Q: The target is the transcriptional regulator MraZ from Burkholderiales, possibly a single domain of it: MFQGTSVLAMDAKGRTAVPTRFRETLAQQCGGQLTLVKSPEGCLKLYPQPIWLELRARLLALPQDAAAWRRFLLGSAQDVELDSAGRFLIAPELRSFAKLQRDLKFMGVGSHFELWDAQVHADHEAATMASAMPASIAELNF

The starting binder is an antibody Fv: VH: QVQLVQSGAEVKKPGASVKVSCKAFGYKITDLVIHWVRQAPGQGLEWVGWIDSFTGKTNYAQKFQGRVTMTRDTSISTAYMELSRLRSDDTAVYYCARMPVAGPLEGIWGQGTMVTVSS VL: DIQMTQSPSSVSASVGDRVTIACRASESIGGTLNWYQQRPGKAPQLLIYAASNLESGVPSRFSGSGSGTDFTLTINSLQPEDFATYYCQQAFTYPLTFGGGTKLEIK

Predicted complex (target, then binder):
Amino acid sequence: MFQGTSVLAMDAKGRTAVPTRFRETLAQQCGGQLTLVKSPEGCLKLYPQPIWLELRARLLALPQDAAAWRRFLLGSAQDVELDSAGRFLIAPELRSFAKLQRDLKFMGVGSHFELWDAQVHADHEAATMASAMPASIAELNF
Amino acid sequence: QVQLVQSGAEVKKPGASVKVSCKAFGYKITDLVIHWVRQAPGQGLEWVGWIDSFTGKTNYAQKFQGRVTMTRDTSISTAYMELSRLRSDDTAVYYCARMPVAGPLEGIWGQGTMVTVSS
Amino acid sequence: DIQMTQSPSSVSASVGDRVTIACRASESIGGTLNWYQQRPGKAPQLLIYAASNLESGVPSRFSGSGSGTDFTLTINSLQPEDFATYYCQQAFTYPLTFGGGTKLEIK
């Protein structure tokens, strides 16, 4: 179970690091083997390998009417391996898709992570706050 | 309906190799990560490894590194596990299976293949 | 490697009884725990995935609970077909590992 947001930087080569607090769990769970995938929300998702393989199996089993979204998700997938400093390289196409600059937000969201450009994430949160709260969330009495 | 159907029982001598097949029905094998698990007579379950039939990537338990090879033939929807340099303590039923991690996945098992290693 | 310890190793019970089987992981596995039923001479069958979710077709008298290191399988109102061996299995990290099994016998 991963949760919380970290502010990170991407270097000139397109590398960033998983926050230190997650590295031991990822070493145990997946040996530092993860997969980056495009998200329709404009971020990247980062899955530990076992989680990605399970999700991919469900995606492959969907009927033909899901073909365009299956292509979007599978076609974007990049396998990464964390180095000894917990770093991974983000392919240029994924950086371009998510509009990644130097400042990033790295978030644990349960079984996986989201990686956002800091400004794109700020804009996304502003849009969420401007939208109507779904009834399912409102019922939790914030 | 998804099924995994395995090859028949094998009797081998020490030092030989065995290759067990696992054919998928109802799915293309390329949709599956196939796990291999063995069970010695009267014993518990032991994970051997998996093959990602989509990519051909494998992951083996360290105990079997260097003796096990997992492959697949996507044209006939079949995964294979080959175990070499057999010893008497490799005598077991070998299962192929789908195994969930954190979310729903239909957890189907093949019927098992008895491999007996004796001189 | 994560060791999975089941207890008890065997239990005798009567039809209609409530039975609990414990499974302990040597390290935290979150909720990534599966339970299997194995009848003699048969392949294991998945009962519970991700600690508490029933596999399709599994009777509601089976339930799973736990998180972290301590997990429980509960069978309410035991039926004749429930006499089998039960295994827990962690799906958190490789190698995947199983508990030693719990044999459930008719009293």
């Amino acid at each position: 179970m991963f949760q919380g947001t970290s502010v990170l930087a991407m270097d000139a080569k397109g590398r960033t690091a998983v926050p230190t607090r997650f590295r031991e769990t990822l070493a145990q769970q997946c040996g530092g083997q993860l997969t980056l995938v495009k998200s329709p929300e404009g971020c990247l998702k980062l899955y530990p390998q076992p989680i990605w393989l399970e999700l991919r199996a469900r995606l492959l089993a969907l009927p033909q009417d899901a073909a365009a979204w299956r292509r979007f998700l599978l076609g974007s997938a990049q396998d990464v391996e964390l180095d000894s400093a917990g770093r991974f390289l983000i392919a240029p196409e994924l950086r371009s898709f998510a509009k990644l600059q130097r400042d990033l937000k790295f978030m644990g969201v349960g079984s996986h992570f989201e990686l956002w450009d800091a400004q794109v994430h700020a804009d996304h949160e502003a849009a969420t706050m401007a939208s109507a709260m779904p009834a399912s969330i409102a019922e939790l009495n914030f | 309906q998804v099924q995994l159907v395995q090859s028949g029982a094998e009797v081998k001598k020490p030092g030989a190799s065995v290759k067990v097949s696992c054919k998928a029905f109802g799915y293309k094998i390329t949709d599956l990560v196939i796990h291999w698990v063995r069970q010695a007579p009267g014993q518990g379950l032991e994970w051997v490894g998996w093959i990602d039939s989509f990519t051909g990537k494998t992951n083996y338990a360290q105990k079997f590194q260097g003796r096990v090879t997992m492959t697949r033939d996507t044209s006939i929807s079949t995964a294979y596990m080959e175990l070499s340099r057999l010893r008497s303590d490799d005598t077991a039923v070998y299962y192929c299976a789908r195994m969930p991690v954190a979310g729903p996945l239909e957890g189907i098992w093949g019927q098992g293949t008895m491999v007996t290693v004796s001189s | 490697d994560i060791q999975m310890t089941q207890s008890p190793s065997s239990v005798s019970a009567s039809v209609g009884d409530r039975v609990t089987i414990a499974c302990r992981a040597s390290e935290s596995i979150g909720g990534t725990l599966n339970w299997y039923q194995q009848r003699p001479g048969k392949a294991p069958q998945l009962l519970i995935y991700a600690a508490s979710n029933l596999e399709s077709g599994v009777p509601s008298r089976f339930s799973g609970s736990g998180s972290g290191t301590d997990f429980t399988l509960t069978i309410n109102s035991l039926q004749p077909e429930d006499f089998a061996t039960y295994y827990c299995q962690q799906a958190f990290t490789y190698p995947l590992t199983f508990g030693g099994g719990t044999k459930l016998e008719i009293k």

Where does it sit?

A: On a largely helical surface. The heavy chain covers target Pro50, Leu53 and Leu60 and the charged Glu54, Arg56 and Arg58, while the light chain meets Thr25, Gln28, Gln29 and Pro50. All structures and binding effects here are computed, not measured. Binder residues carry H: or L: for heavy or light chain, target residues have no prefix, and numbering is sequential along each chain.

Q: Does H:Val33Phe leave binding unchanged?

A: No, predicted binding drops sharply. H:Val33 in CDR-H1 rests against Leu53, and with phenylalanine there is no reliable pose. The ring is probably too bulky for a space that suits valine.

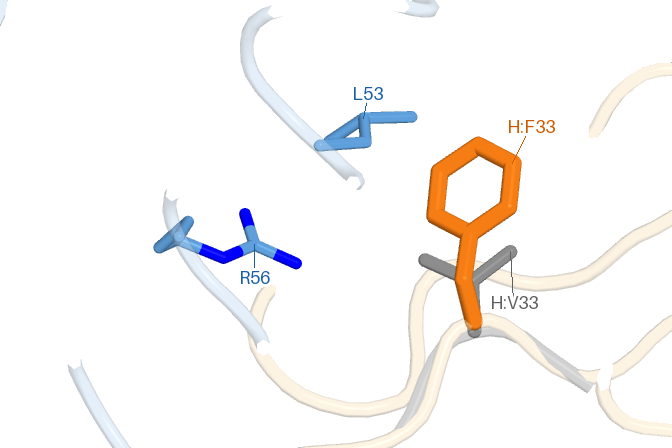
H:Val33Phe overlaid on the earlier pose, with the old side chain gray, the new one orange, and target Leu53 and Arg56 blue. The close-ups each come from a single predicted structure, whose polar contacts are dashed; the text counts only contacts that most of the models share.

Q: Before I order L:Thr93Asn, does it hurt binding?

A: Yes, modelled binding suffers badly. L:Thr93 in CDR-L3 hydrogen-bonds to the Gln28 backbone and lies against Gln28 and Gln29. The asparagine candidate cannot be placed with confidence. Although also polar, asparagine may not reproduce the geometry of threonine's hydroxyl and methyl groups.

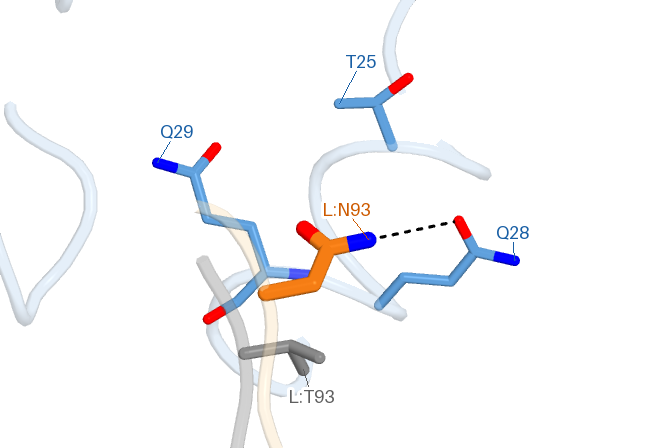
L:Thr93Asn with target Thr25, Gln28 and Gln29.

Q: Is H:Asp31Glu enhancing, neutral or detrimental?

A: About neutral for predicted affinity. H:Asp31 in CDR-H1 touches Leu60. Glutamate keeps the charge and, being longer, also reaches Ala61, but with no clear benefit. The start remains the running best.

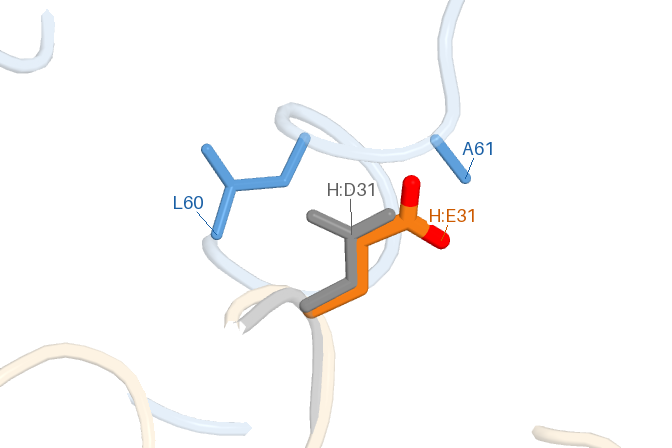
H:Asp31Glu with target Leu60 and Ala61.

Q: Is the binder worse than the running best after L:Tyr94Trp?

A: No, it is predicted to bind better, and becomes the running best. Tyrosine at this CDR-L3 position meets only Pro50, whereas the larger indole also covers Leu53, plausibly burying more nonpolar surface. Elsewhere, H:Leu105 gains contact with Glu54 and L:Thr93 a hydrogen bond to the Gln29 backbone, while H:Trp50 leaves Gln49 and H:Val101 leaves Pro50.

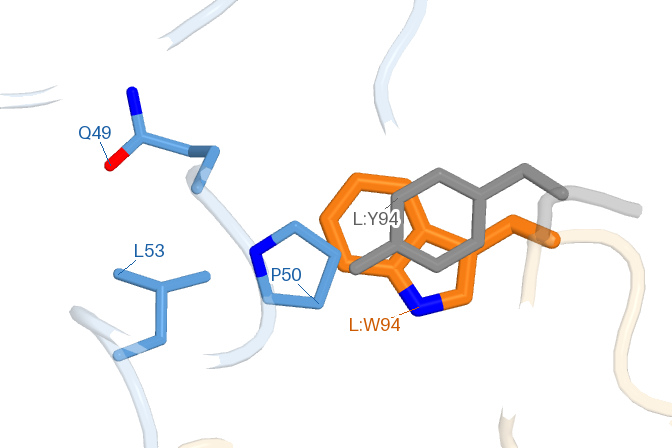
L:Tyr94Trp with target Gln49, Pro50 and Leu53.

Q: Is the H:Val101Arg candidate stronger or weaker than that?

A: Much weaker, by prediction. H:Val101 in CDR-H3 hydrogen-bonds to Glu54 through its backbone. Arginine might seem a natural partner for that acid, but no dependable complex emerges. Its long side chain may crowd the loop out of position.

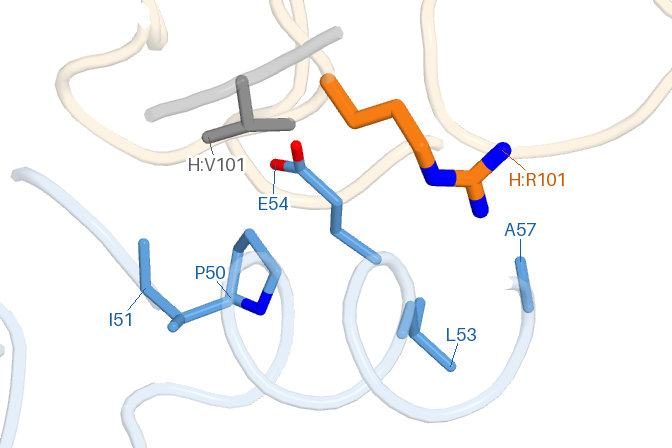
H:Val101Arg with target Pro50, Ile51, Leu53, Glu54 and Ala57.

Q: Give me a call on H:Pro100Leu: keep, cut or indifferent?

A: Cut; computed binding worsens greatly. H:Pro100 only grazes Glu54, so direct contact hardly explains why the pose becomes uncertain. Proline restricts the backbone and may hold CDR-H3 in shape for the hydrogen bonds just beyond it.

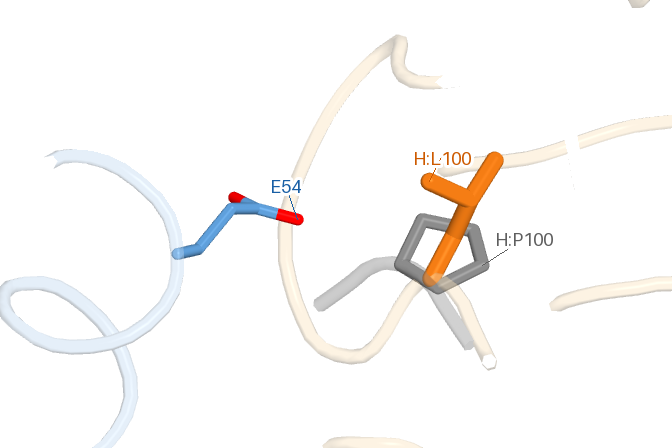
H:Pro100Leu overlaid on the earlier pose, with target Glu54.

Q: Do H:Tyr27Phe, H:Asp31Phe and L:Trp94Asp together leave binding unchanged?

A: No, predicted binding falls steeply, with no trustworthy pose. In the running best, H:Tyr27 in CDR-H1 touches Ala61, H:Asp31 touches Leu60, and L:Trp94 covers Pro50 and Leu53. A charge against that nonpolar pair could be costly, but the three mutations cannot be judged separately.

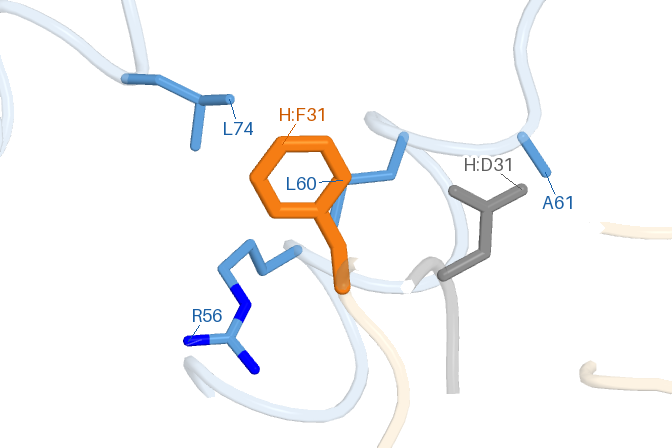
H:Asp31Phe overlaid on the earlier pose, with target Arg56, Leu60, Ala61 and Leu74.

Q: Before L:Trp94Leu goes on the order sheet, does it hurt?

A: Yes, binding is expected to suffer severely. The indole's contact with Pro50 and Leu53 gives way to an unresolved interface. Hydrophobicity alone seems insufficient here, and a broad, flat ring may matter.

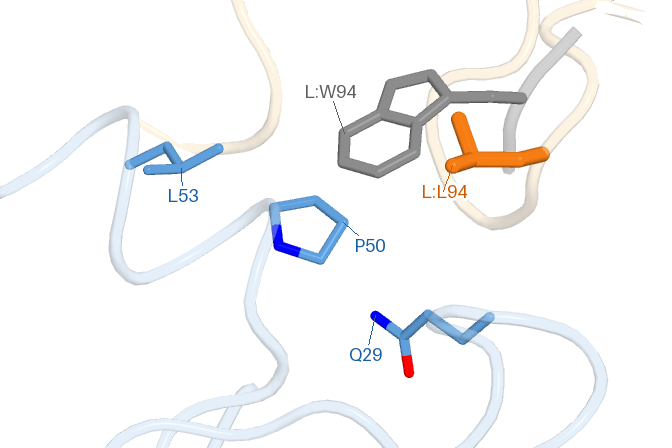
L:Trp94Leu with target Gln29, Pro50 and Leu53.

Q: How would you classify L:Thr93Asn now that L:Trp94 is its neighbour?

A: Strongly detrimental in the model. Threonine now hydrogen-bonds to the backbones of both Gln28 and Gln29, and asparagine again yields no convincing placement. The preference for threonine holds beside either aromatic neighbour.

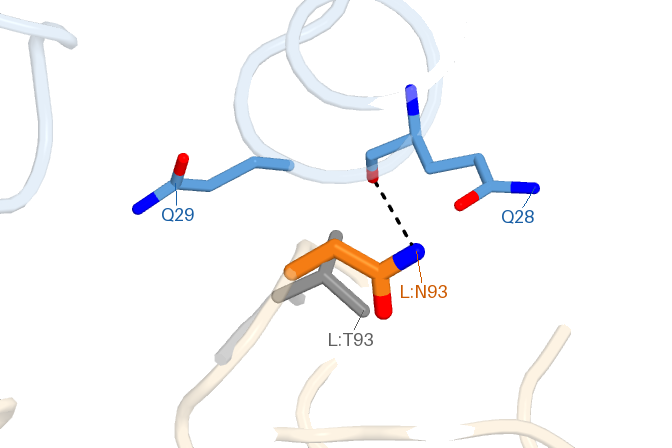
L:Thr93Asn with target Gln28 and Gln29.

Q: And does H:Val33Phe make this running best a worse binder?

A: Yes, far worse by prediction. Valine still sits against Leu53, and phenylalanine again leaves the pose in doubt, consistent with there being little room.

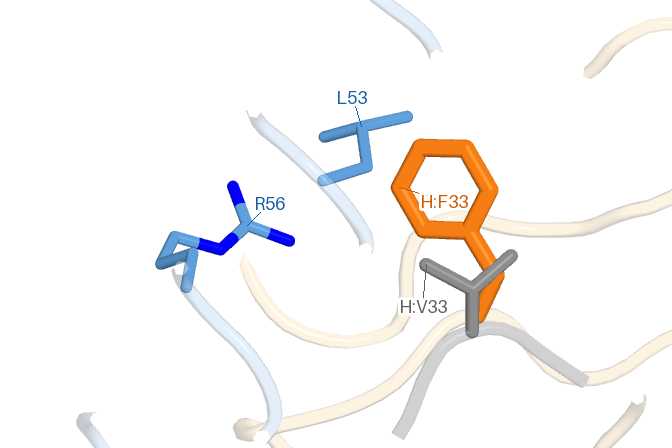
H:Val33Phe overlaid on the earlier pose, with target Leu53 and Arg56.

Q: Stronger or weaker with L:Trp94Ala?

A: Predicted to be weaker. Alanine's methyl keeps no lasting contact with Pro50 or Leu53, and H:Leu105 loses Glu54. The contacts do not explain why this costs less than leucine does.

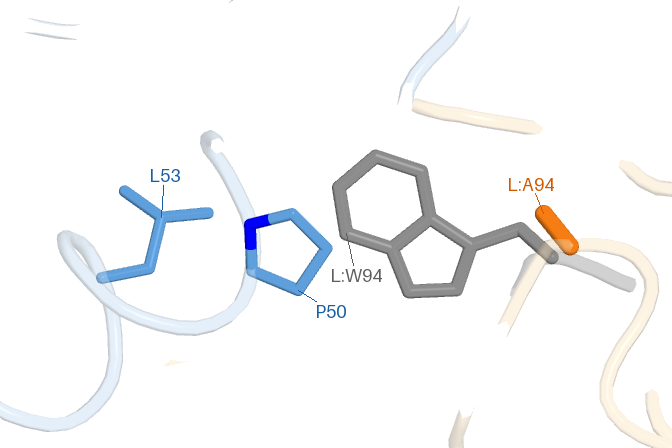
L:Trp94Ala with target Pro50 and Leu53.

Q: Keep, cut or indifferent on H:Trp50Tyr?

A: Cut; modelled binding is much poorer. H:Trp50 in CDR-H2 presses against Leu53, and the tyrosine candidate has no credible pose. A smaller ring with a polar tip probably cannot fill the same space.

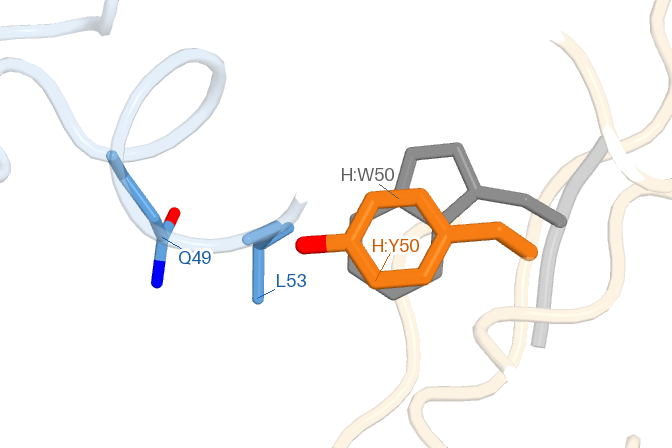
H:Trp50Tyr with target Gln49 and Leu53.

Q: Does binding stay the same with L:Thr32Tyr?

A: No, predicted binding rises greatly. Threonine at this CDR-L1 position makes no persistent target contact, while tyrosine reaches Met1 and Ile51. Covering these nonpolar side chains apparently outweighs the loss of a salt bridge between H:Lys57 and Asp79. L:Tyr32 joins L:Trp94 in the running best.

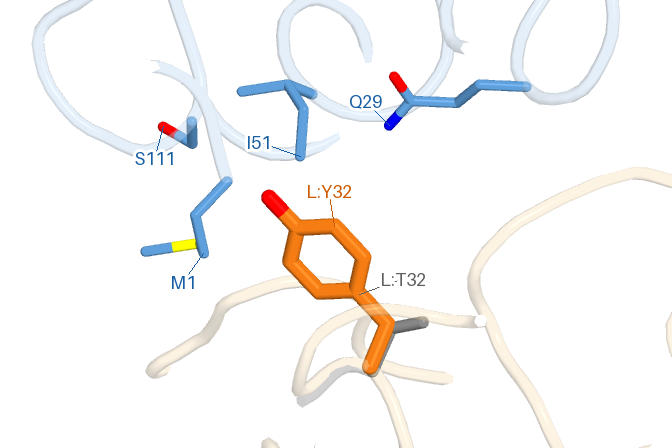
L:Thr32Tyr with target Met1, Gln29, Ile51 and Ser111.

Q: Suppose I order H:Ala102Leu, L:Gly30Tyr and L:Trp94Tyr together. Does that hurt binding?

A: No, it is predicted to help, and all three carry forward. H:Leu102 in CDR-H3 keeps alanine's backbone hydrogen bond to Glu54 and adds contact with Ile51. L:Tyr30 in CDR-L1 lies against Met1 and Thr25, where glycine has no stable contact. L:Tyr94 retains Pro50 but gives up Gln49 and Leu53, both of which tryptophan touches by this stage.

Nearby, H:Val101 gains packing against Glu54, and hydrogen bonds form from L:Glu27 to Gln28 and from L:Tyr32 to Gln29, while L:Thr93 lets go of Gln29. The added packing may offset the smaller ring at L:94, but no single mutation can take the credit.

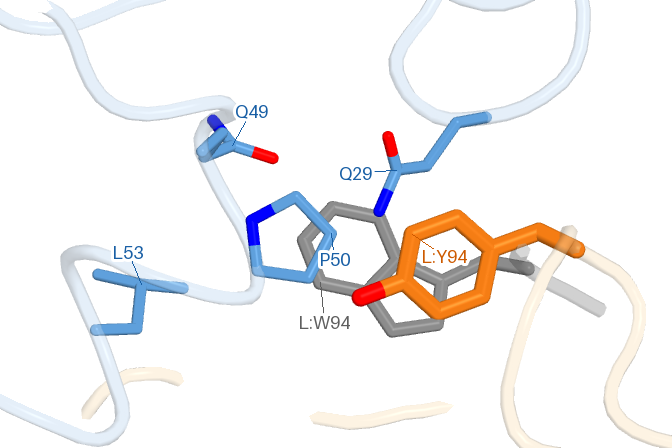
L:Trp94Tyr with target Gln29, Gln49, Pro50 and Leu53.

Q: Classify H:Pro104Ile: enhancing, neutral or detrimental?

A: Detrimental to computed affinity. H:Pro104 in CDR-H3 leans on Arg58 and makes a backbone hydrogen bond to it. Isoleucine touches Glu54, Leu55 and Arg58, and its backbone bonds to Glu54 instead. H:Leu105 shifts its packing from Glu54 to Ala57 and Arg58 and gains a backbone bond to Glu54, while H:Val101 stops packing against Pro50 and Glu54. The new contacts seem not to repay rearranging the loop.

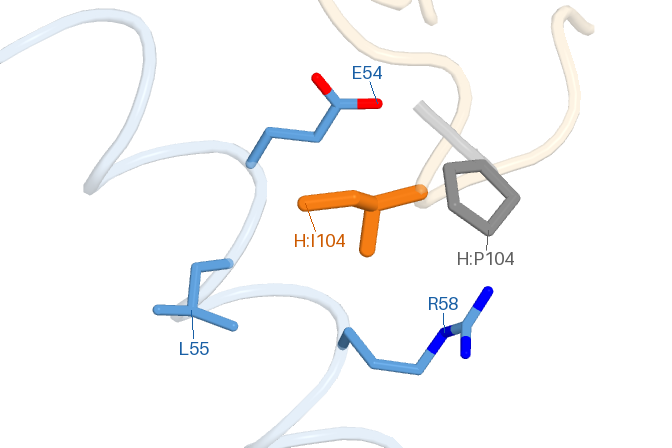
H:Pro104Ile with target Glu54, Leu55 and Arg58.

Q: Is the L:Tyr94Ile candidate worse than the running best?

A: Yes, it is expected to bind worse. Isoleucine does not hold tyrosine's contact with Pro50, and L:Phe92 loses Met1. As with leucine and alanine, an aliphatic side chain appears a poor substitute for a ring.

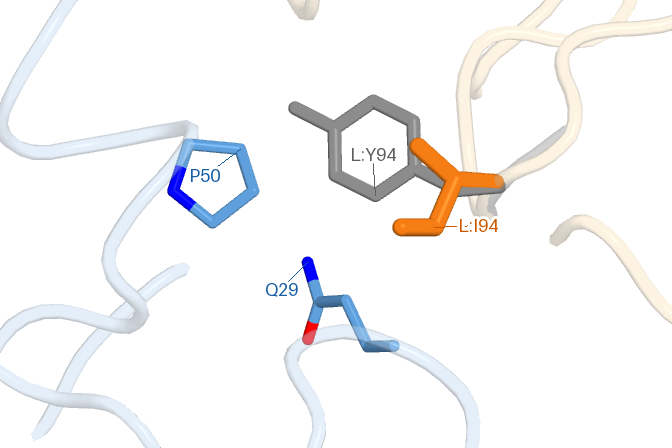
L:Tyr94Ile with target Gln29 and Pro50.

Q: Is a candidate with H:Asp31Phe, H:Pro100Leu and L:Tyr32Trp stronger or weaker?

A: Far weaker in the prediction, without a reliable pose. It replaces the aspartate beside Leu60, the proline near Glu54, and the tyrosine that covers Met1 and Ile51 and hydrogen-bonds to Gln29. H:Pro100Leu is a likely contributor, given its earlier effect alone, but neither of the other mutations is isolated.

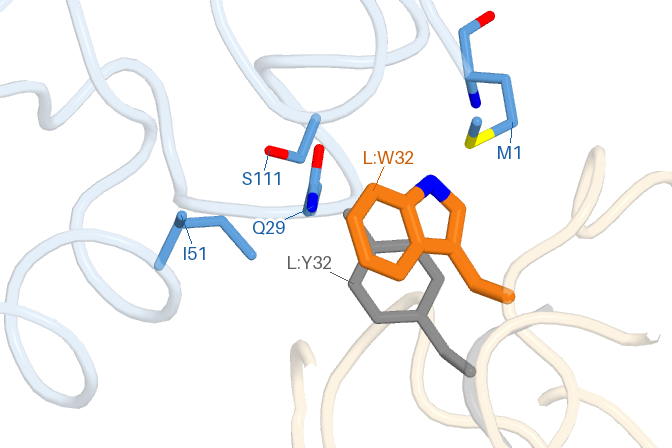
L:Tyr32Trp with target Met1, Gln29, Ile51 and Ser111.

Q: Which design is best overall?

A: The one carrying H:Ala102Leu, L:Gly30Tyr and L:Thr32Tyr, with L:94 back at its starting tyrosine. It is predicted to bind far better than the start, and its interface is modelled with confidence.

Its sequence is: VH: QVQLVQSGAEVKKPGASVKVSCKAFGYKITDLVIHWVRQAPGQGLEWVGWIDSFTGKTNYAQKFQGRVTMTRDTSISTAYMELSRLRSDDTAVYYCARMPVLGPLEGIWGQGTMVTVSS VL: DIQMTQSPSSVSASVGDRVTIACRASESIYGYLNWYQQRPGKAPQLLIYAASNLESGVPSRFSGSGSGTDFTLTINSLQPEDFATYYCQQAFTYPLTFGGGTKLEIK

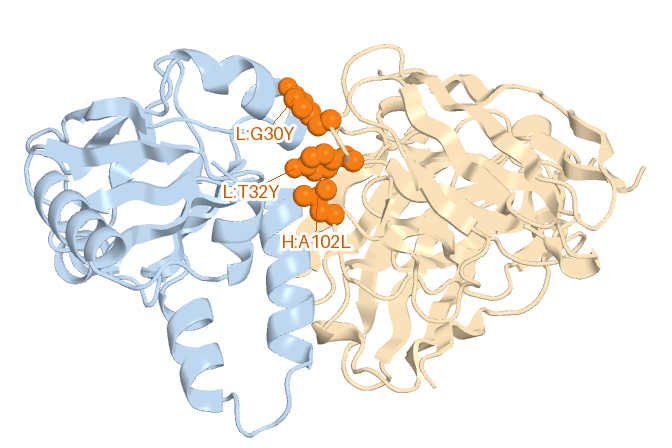
The whole final complex, with the target pale blue, the binder pale orange, and side chains that differ from the start as orange spheres.

Q: What does this target want from a binder?

A: The predictions favor aromatic cover for its nonpolar patches. Tyrosine at L:32, over Met1 and Ile51, gives the clearest gain, while L:Tyr30 and H:Leu102 extend that cover but are supported only as part of a group. Pro50 is best met by a ring at L:94, with tryptophan ahead of tyrosine when compared alone. Leu53 suits compact H:Val33 together with broad H:Trp50.

They also favor threonine at L:93 against the Gln28 backbone, and a CDR-H3 that keeps H:Pro100, H:Val101 and H:Pro104 and offers backbone hydrogen bonds to Glu54 and Arg58. H:31 accepts either acidic residue. H:Asp52 forms a salt bridge with Arg56 and H:Phe54 covers Arg56 and Leu60, though neither is varied.

The predictions argue against phenylalanine at H:33, arginine at H:101, tyrosine at H:50, asparagine at L:93, aliphatic residues at L:94, and trading either CDR-H3 proline for a branched side chain.